# Review of minibinder variants against an LprI-like protein

The target was the lysozyme inhibitor LprI-like N-terminal domain-containing protein from Burkholderia.

Target sequence: MVARMHICASVPSLRRAALGVAMALTFSWFTAAQARSCVPDSVAPECLLQRSQDEFQQADDELNRTYQKVLKLMSRPRDEYVDYPALKVKFVEAQRQWVRFLGNECAAWYLINEAGADRNLDLLTCEIDRTRDRTRELNVWLKQVSHD

Starting binder: MDPDPEDADELLEELLEAIDSRAEAAESGEELDEDDDFRDRHDFLDLLERLFDLENPDALDRLADVVRALASKPDPEFKWLVRRAAMYVGVPID

Backbone model:
């Protein structure tokens, strides 16, 4: 509440954004109703797209979970073997560059296929594949920084 | 100025409006066309890149505060937007 008042005085849309988050939670049933219209094996284009959107959500959840674990383990003070603050700076920079790569790579796939009926599915396929690839790379980091 | 100089406060406001607009559309039951959704997501990532490249520490600190506040209540309508912003500013979220 106090923090909200300070933020609202500085940036009006920040106050609105916080309120929008709370209000958005009250209408989730409309989204669920749309999802329930598709049987799991449907090959209808809208159902293929819905399944790809669900798959992307799962891939993004795993990416975020893995990234946050690595980031937390790198949030340690320098010791005699590893300069964790310097390591964390480079790790965060690499992830920022990956976000730029994802956005541009998958926008390019959308644009090359823009005239086609599958352009949005091609976009989601790109996003899913790149997100899963990045999670595999981050799991290597997770193993590296999890050693005691 | 060339290119047009950008105001970090304006970019931050645009980012927050994008998040808020997405939440309002979901609340009202408005269905976004897939092409509009693509444009909105791309525009959001472009805004993040432009804001970060201005290297304005105050604006980035304010974005980090917003990210922390929104991350406590992740929601399918905009949670990936918040996650991408967190990755740009290096803020942990759970």
């Amino acid at each position: 509440m106090v923090a909200r008042m300070h933020i609202c005085a500085s940036v009006p849309s920040l106050r609105r954004a916080a309120l929008g988050v709370a209000m958005a939670l009250t209408f989730s049933w409309f989204t669920a109703a749309q999802a329930r219209s598709c049987v799991p094996d449907s090959v209808a284009p809208e159902c293929l797209l819905q399944r790809s959107q669900d798959e992307f959500q799962q891939a993004d959840d795993e990416l975020n979970r893995t990234y946050q674990k690595v980031l937390k383990l790198m949030s340690r003070p320098r010791d005699e073997y590893v300069d964790y603050p310097a390591l964390k700076v480079k790790f965060v920079e690499a992830q920022r560059q990956w976000v730029r790569f994802l956005g541009n790579e998958c926008a390019a796939w959308y644009l090359i296929n823009e005239a086609g009926a599958d352009r949005n599915l091609d976009l989601l396929t790109c996003e899913i594949d790149r997100t899963r690839d990045r999670t595999r790379e981050l799991n290597v980091w997770l193993k590296q920084v999890s050693h005691d | 100025m060339d290119p047009d100089p950008e105001d970090a406060d304006e970019l931050l406001e645009e980012l927050l409006e994008a998040i808020d607009s997405r939440a309002e559309a979901a609340e009202s039951g408005e269905e976004l066309d897939e092409d509009d959704d693509f444009r909105d997501r791309h525009d959001f990532l472009d805004l993040l890149e432009r804001l970060f490249d201005l290297e304005n520490p105050d604006a980035l600190d304010r974005l980090a505060d917003v990210v922390r506040a929104l991350a406590s209540k992740p929601d399918p309508e905009f949670k990936w937007l918040v996650r991408r912003a967190a990755m740009y500013v290096g803020v942990p979220i759970d």

All structures and binding outcomes here are computer predictions, not measurements.

1. The first variant modeled was G29M/D35N/L45I/E49I, and it appeared to leave binding unaffected. In binder helix 2, N35 gave up the aspartate's bonds to target Y110 and R119. I49 lost a salt bridge to target R100 but still packed there, and joined I45 against target G103, while M29 only grazed the target. Binder R84 also lost its salt bridge to target D60. New packing may have offset these losses. The starting design remained the baseline, the best design so far.

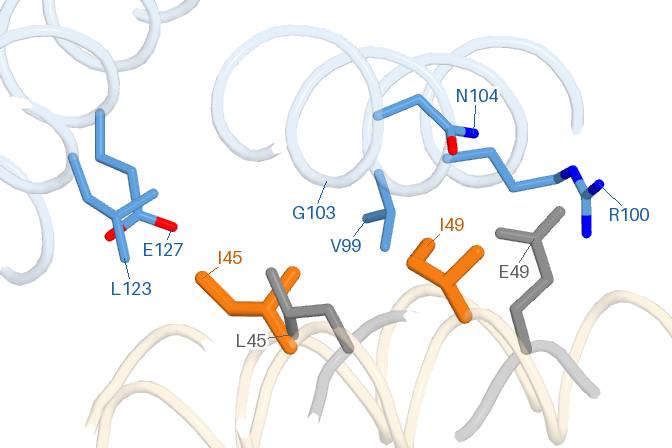
E49I and L45I near target V99, R100 and G103, with old side chains gray, new ones orange and target residues blue. The close-ups each come from a single predicted structure, whose polar contacts are dashed; the discussion ignores those that don't recur across predictions.

2. With L16H/D20E/K79P/Y88W, binding would probably be severely compromised. In binder helix 4, P79 removed the salt bridge to target D61, and proline can also distort a helix. W88 kept the tyrosine's packing on target R96 and V99, adding contact with R100 and a backbone hydrogen bond to R96. Positions 16 and 20 made no lasting contact. K79P was a plausible cause, but was not isolated.

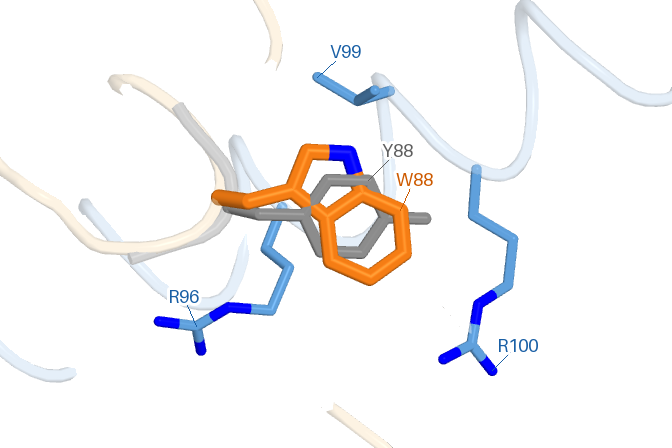
Y88W beside target R96, V99 and R100, with the old binder laid onto the new pose.

3. D20Q/R41F/K79M/R84H made predicted binding much weaker. Binder R41, K79 and R84 had formed salt bridges with target E127, D61 and D60, respectively, and all three disappeared as the binder docked differently. F41 lay against target F56 and H84 hydrogen-bonded to D60, while M79 and Q20 had no stable partner. Removing so much positive charge opposite acidic residues probably contributed.

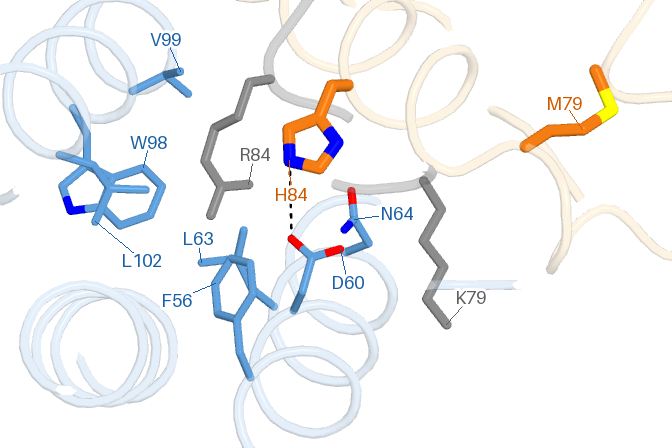
R84H and K79M with target F56, D60, W98 and V99.

4. Modeled alone, M87R appeared to impair binding severely. The methionine, in binder helix 4, had nestled among target L63, Y67, Q95 and V99. With arginine, no reliable bound arrangement emerged. This largely nonpolar site probably could not compensate for burying a charge.

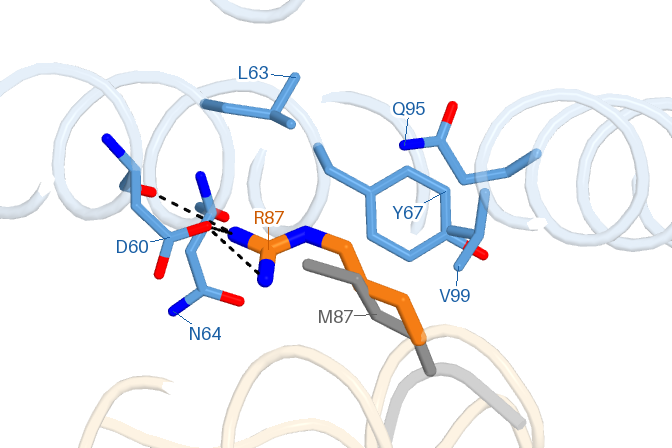
M87R with target L63, Y67, Q95 and V99.

5. If E13D/R41Q/E49S/R84A were made, binding would probably be compromised. Q41 only brushed target L123 and E127, and S49 held target R100 by a hydrogen bond instead of a salt bridge. A84 lost the arginine's pairing with target D60 and nearly all its packing on W98 and V99. Binder W80 moved against D60, and D13 made no lasting contact. The cost could not be assigned to any one mutation.

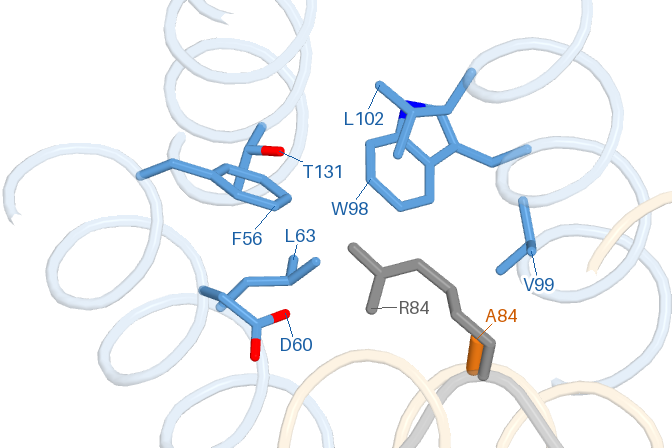
R84A with target D60, W98 and V99.

6. L16I made predicted binding essentially no different. Neither side chain engaged the target from this position in binder helix 1, and the swap preserved size and hydrophobicity.

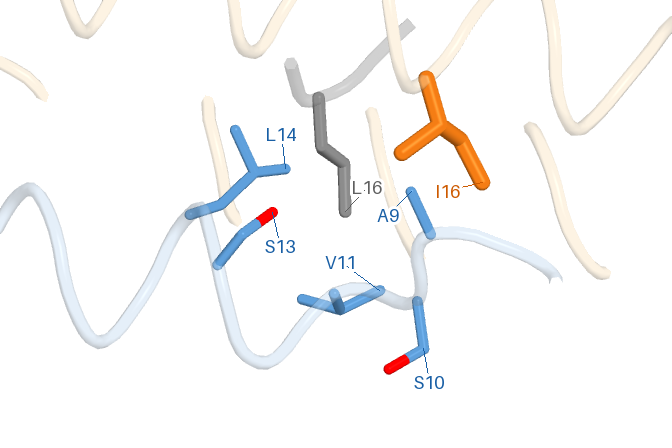
L16I near target V11, S13 and L14.

7. The next variant, R84L, appeared to impair binding drastically, and the model could not place the binder with confidence. Arginine had both paired with target D60 and packed on W98 and V99. Leucine offers nonpolar surface, but less reach and no charge. Since variant 1 tolerated losing the salt bridge and variant 5 suffered less with alanine, a poor fit of the branched side chain may also have mattered.

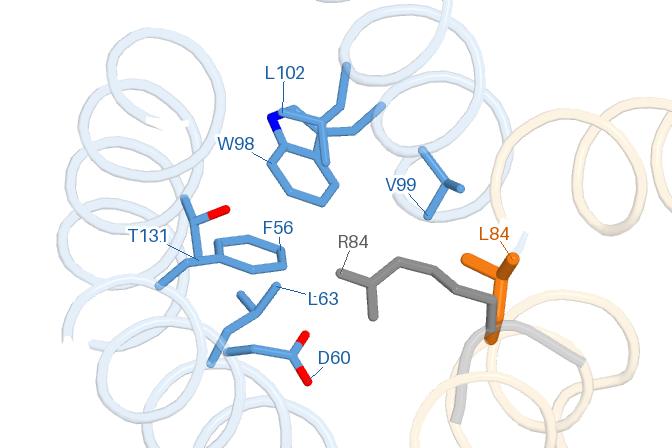
R84L with target D60, W98 and V99.

8. With R41F alone, binding would probably be compromised. The ring packed against target G103 and E127, but could not replace the arginine's salt bridge to E127. That glutamate seemed to favor a positive partner on binder helix 2, consistent with variants 3 and 5.

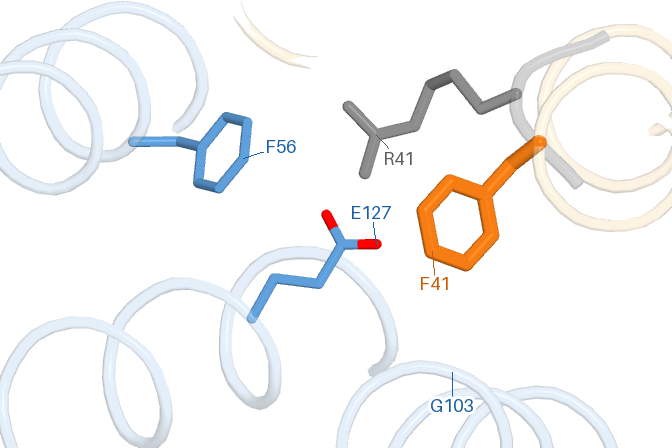
R41F with target F56, G103 and E127.

9. R83Q left predicted binding about the same. The arginine, in binder helix 4, had bridged to target D60 and D61. Glutamine lost both links but kept the packing on target N64 and added a hydrogen bond to it. Elsewhere, binder L45 settled on target V99, and binder D53 lost its salt bridge to target R100. Charge at position 83 thus seemed dispensable, at least with a polar replacement.

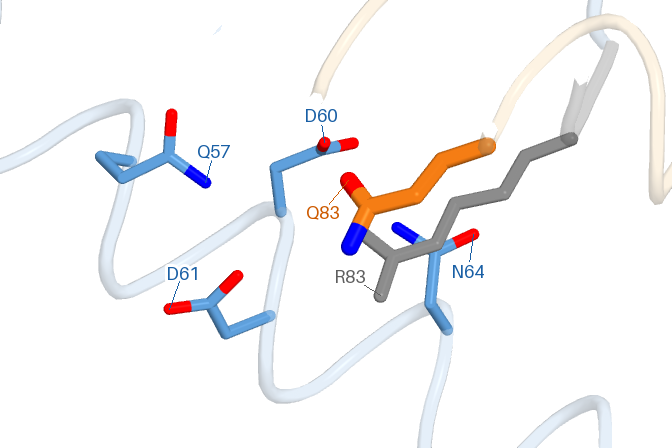
R83Q with target D60, D61 and N64.

10. D2S/F38I/L70F/R83Q was modeled next and appeared to impair binding. Q83 engaged target N64 as it had alone, and binder E34 gained a hydrogen bond to target Q53. I38 touched the same target residues as the phenylalanine, Y110 and L123, while S2 and F70 stayed off the interface. The contacts did not explain the decline, though poorer coverage by I38 or a folding effect of F70 was possible.

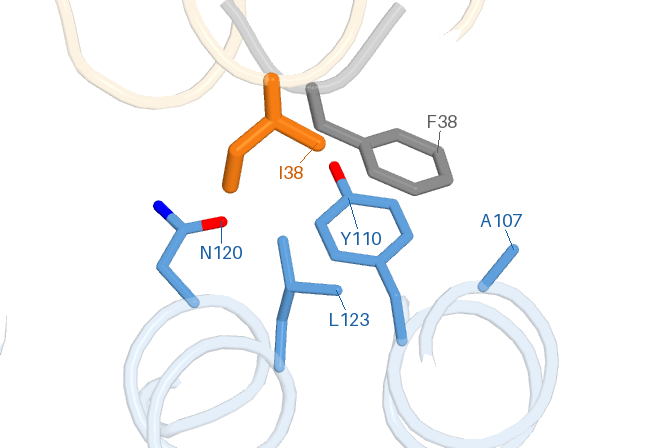
F38I with target A107, Y110 and L123.

11. If D35H were made, binding would probably be untouched. Histidine retained the hydrogen bond to target Y110 and gave up the salt bridge to R119. Together with variant 1, this suggested that position 35 did not need an acid.

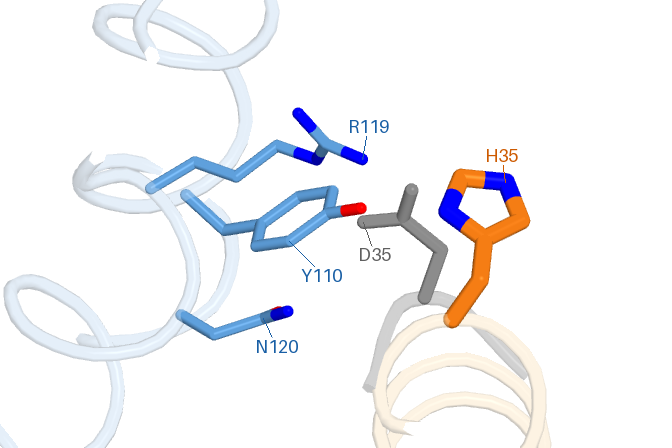
D35H with target Y110, R119 and N120.

12. A23F/L45F/R83N/Y88W made predicted binding far weaker. N83 traded its salt bridges for hydrogen bonds to target D60 and N64, and W88 packed on target V99 and R100 but left R96. F23 reached target L19 and M23, while F45 only skimmed V99 and E127. Binder R84 and M87 also gained contacts, with target T131 and N64. The three larger aromatic side chains may have disturbed the fit, but none was tested alone.

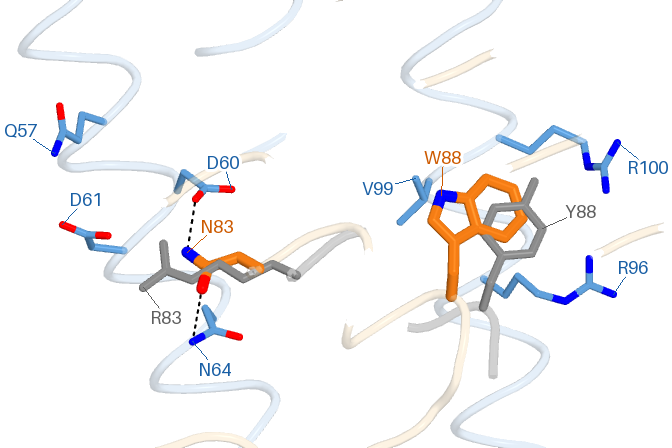
R83N and Y88W with target D60, N64, R96, V99 and R100.

13. The model of L16D pointed to impaired binding. Leucine had made no lasting target contact, and aspartate merely grazed target R16, so the interface offered little explanation. Given that isoleucine was tolerated, a nonpolar residue here may have supported the binder's own fold.

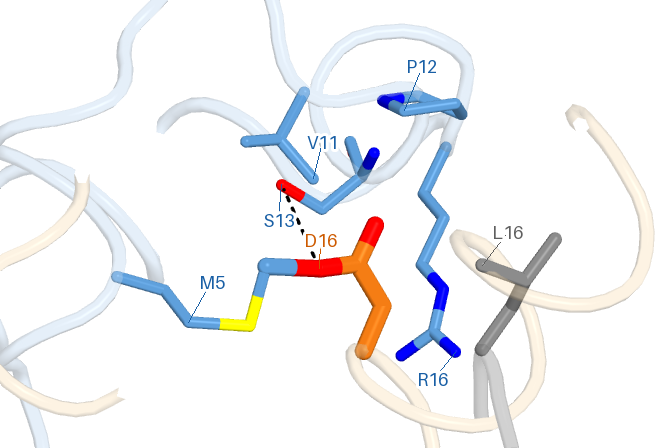
L16D near target P12, S13 and R16, with the old binder laid onto the new pose.

14. With M87Y, binding would probably be improved. Tyrosine kept the methionine's packing on target Y67, Q95 and V99, lost that on L63, and added a hydrogen bond to N64. Unlike arginine, it offered a broad, uncharged ring with a polar tip, which seemed to suit a nonpolar patch bordered by amides. This variant became the baseline.

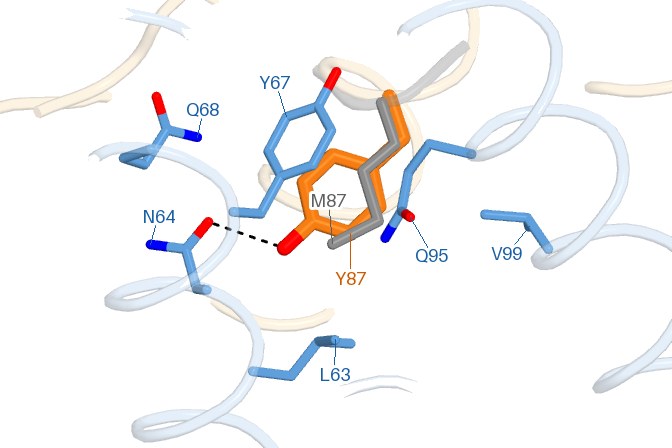
M87Y with target N64, Y67, Q95 and V99.

15. A23I/E31D/F38Y/D75N made no real difference to predicted binding. Y38 preserved the aromatic packing on target A107, Y110 and L123, so the added hydroxyl seemed to be accommodated. I23, D31 and N75 had no lasting partners. Binder R83 gained packing on target D61, while binder Y88 lost a hydrogen bond to target R100. The M87Y baseline stood.

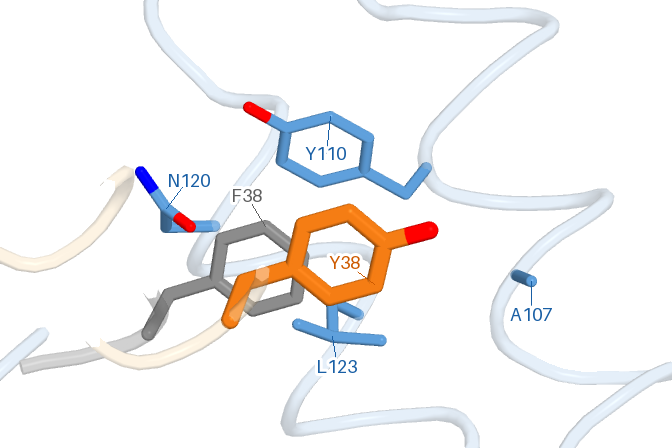
F38Y with target A107, Y110 and L123.

16. Modeled on that baseline, E31K/D33S/E34F/D75E appeared to enhance binding. In the loop before binder helix 2, K31 hydrogen-bonded to target Q50, where the glutamate had only grazed T31. F34 extended the packing on target L49 and N120 to Q53, and a ring plausibly suited the leucine better than an acid had. S33 and E75 made no stable contact. The gain came despite binder D53 losing its salt bridge to target R100, R84 its packing on W98, and Y88 a backbone hydrogen bond to R96. K31 and F34 were the likeliest contributors, though neither was isolated. All four mutations joined the baseline.

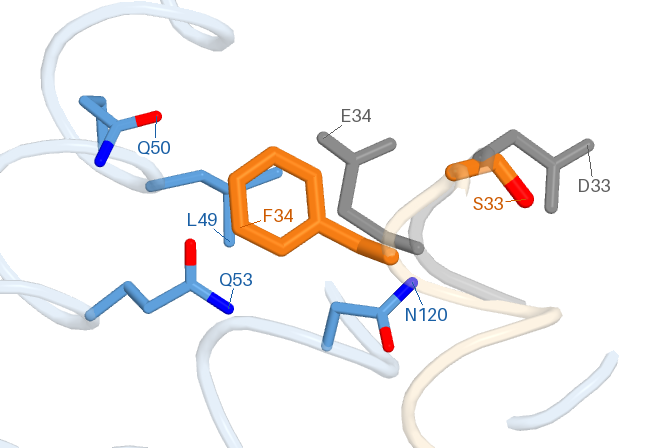
E34F and D33S with target L49, Q50, Q53 and N120.

17. If F34M/D37N/K79F/Y88Q were added, binding would probably be badly compromised. M34 left target L49 and Q53, packing on N120 and L124, and F79 lost the salt bridge to target D61. Q88 held target R96 but no longer covered V99, while N37 still only skimmed Q53. Binder Y87 also lost its hydrogen bond to target N64, although binder D53 paired with R100 again. Several contacts failed together, so no single cause stood out.

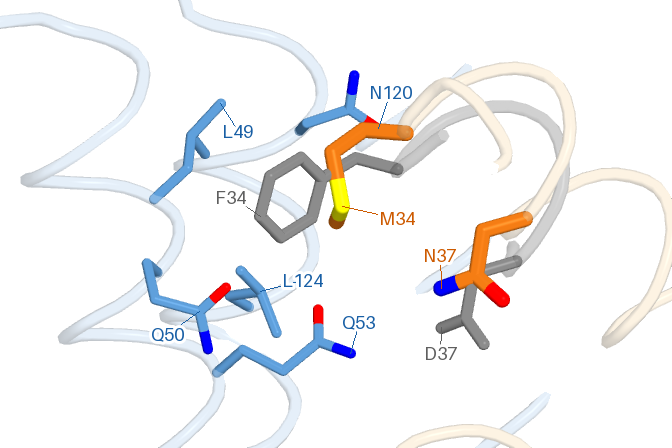
F34M and D37N with target L49, Q53, N120 and L124.

18. A25M left predicted binding essentially unchanged. Neither alanine nor the longer methionine engaged the target from binder helix 1, and the mutation was not kept.

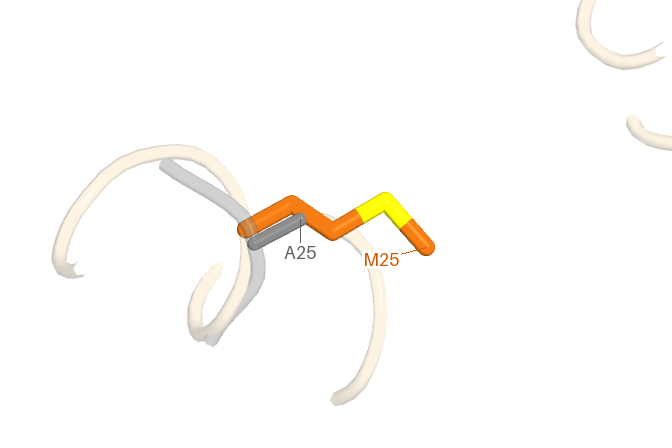
A25M, with the old binder laid onto the new pose and no target residue close enough to draw.

The best design was variant 16, carrying E31K/D33S/E34F/D75E/M87Y. It had a confidently modeled interface and was predicted to bind far better than the starting design.

Final binder: MDPDPEDADELLEELLEAIDSRAEAAESGEKLSFDDDFRDRHDFLDLLERLFDLENPDALDRLADVVRALASKPEPEFKWLVRRAAYYVGVPID

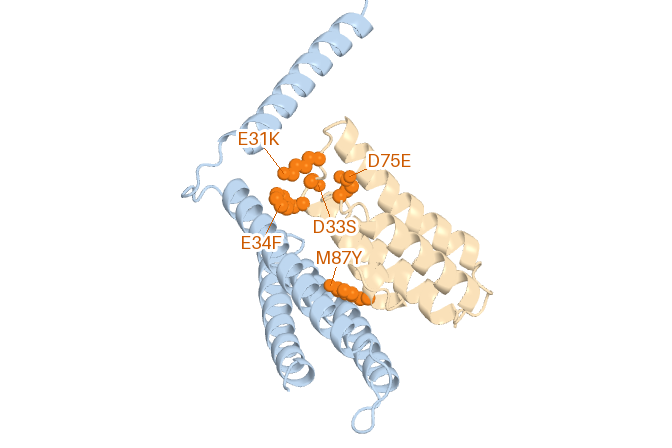
The final complex, with the target pale blue, the binder pale orange and side chains that differ from the start as orange spheres.

The predictions favored an interface carried by binder helices 2 and 4. On helix 4, single mutations supported tyrosine at 87, packing on target Y67, Q95 and V99 and hydrogen-bonding to N64, and arginine at 84, spanning D60 and V99. Keeping K79 opposite target D61 and Y88 on R96 and V99 also looked prudent: every variant altering either fared much worse, though always alongside other mutations.

On helix 2, the predictions favored arginine at 41 for target E127 and, less certainly, phenylalanine or tyrosine at 38 for A107, Y110 and L123. F34 against target L49 and Q53, and the nearby K31 reaching Q50, were supported only as part of a set. Binder positions 35 and 83 tolerated some uncharged polar replacements, so not every salt bridge needed preserving.

The predictions argued against arginine at 87, nonpolar replacements for R41 or R84, and aspartate at 16, even though that position lay outside the main interface. Added contacts alone did not ensure a better design; the favored pattern was aromatic rings on the target's nonpolar patches and basic side chains facing its acids.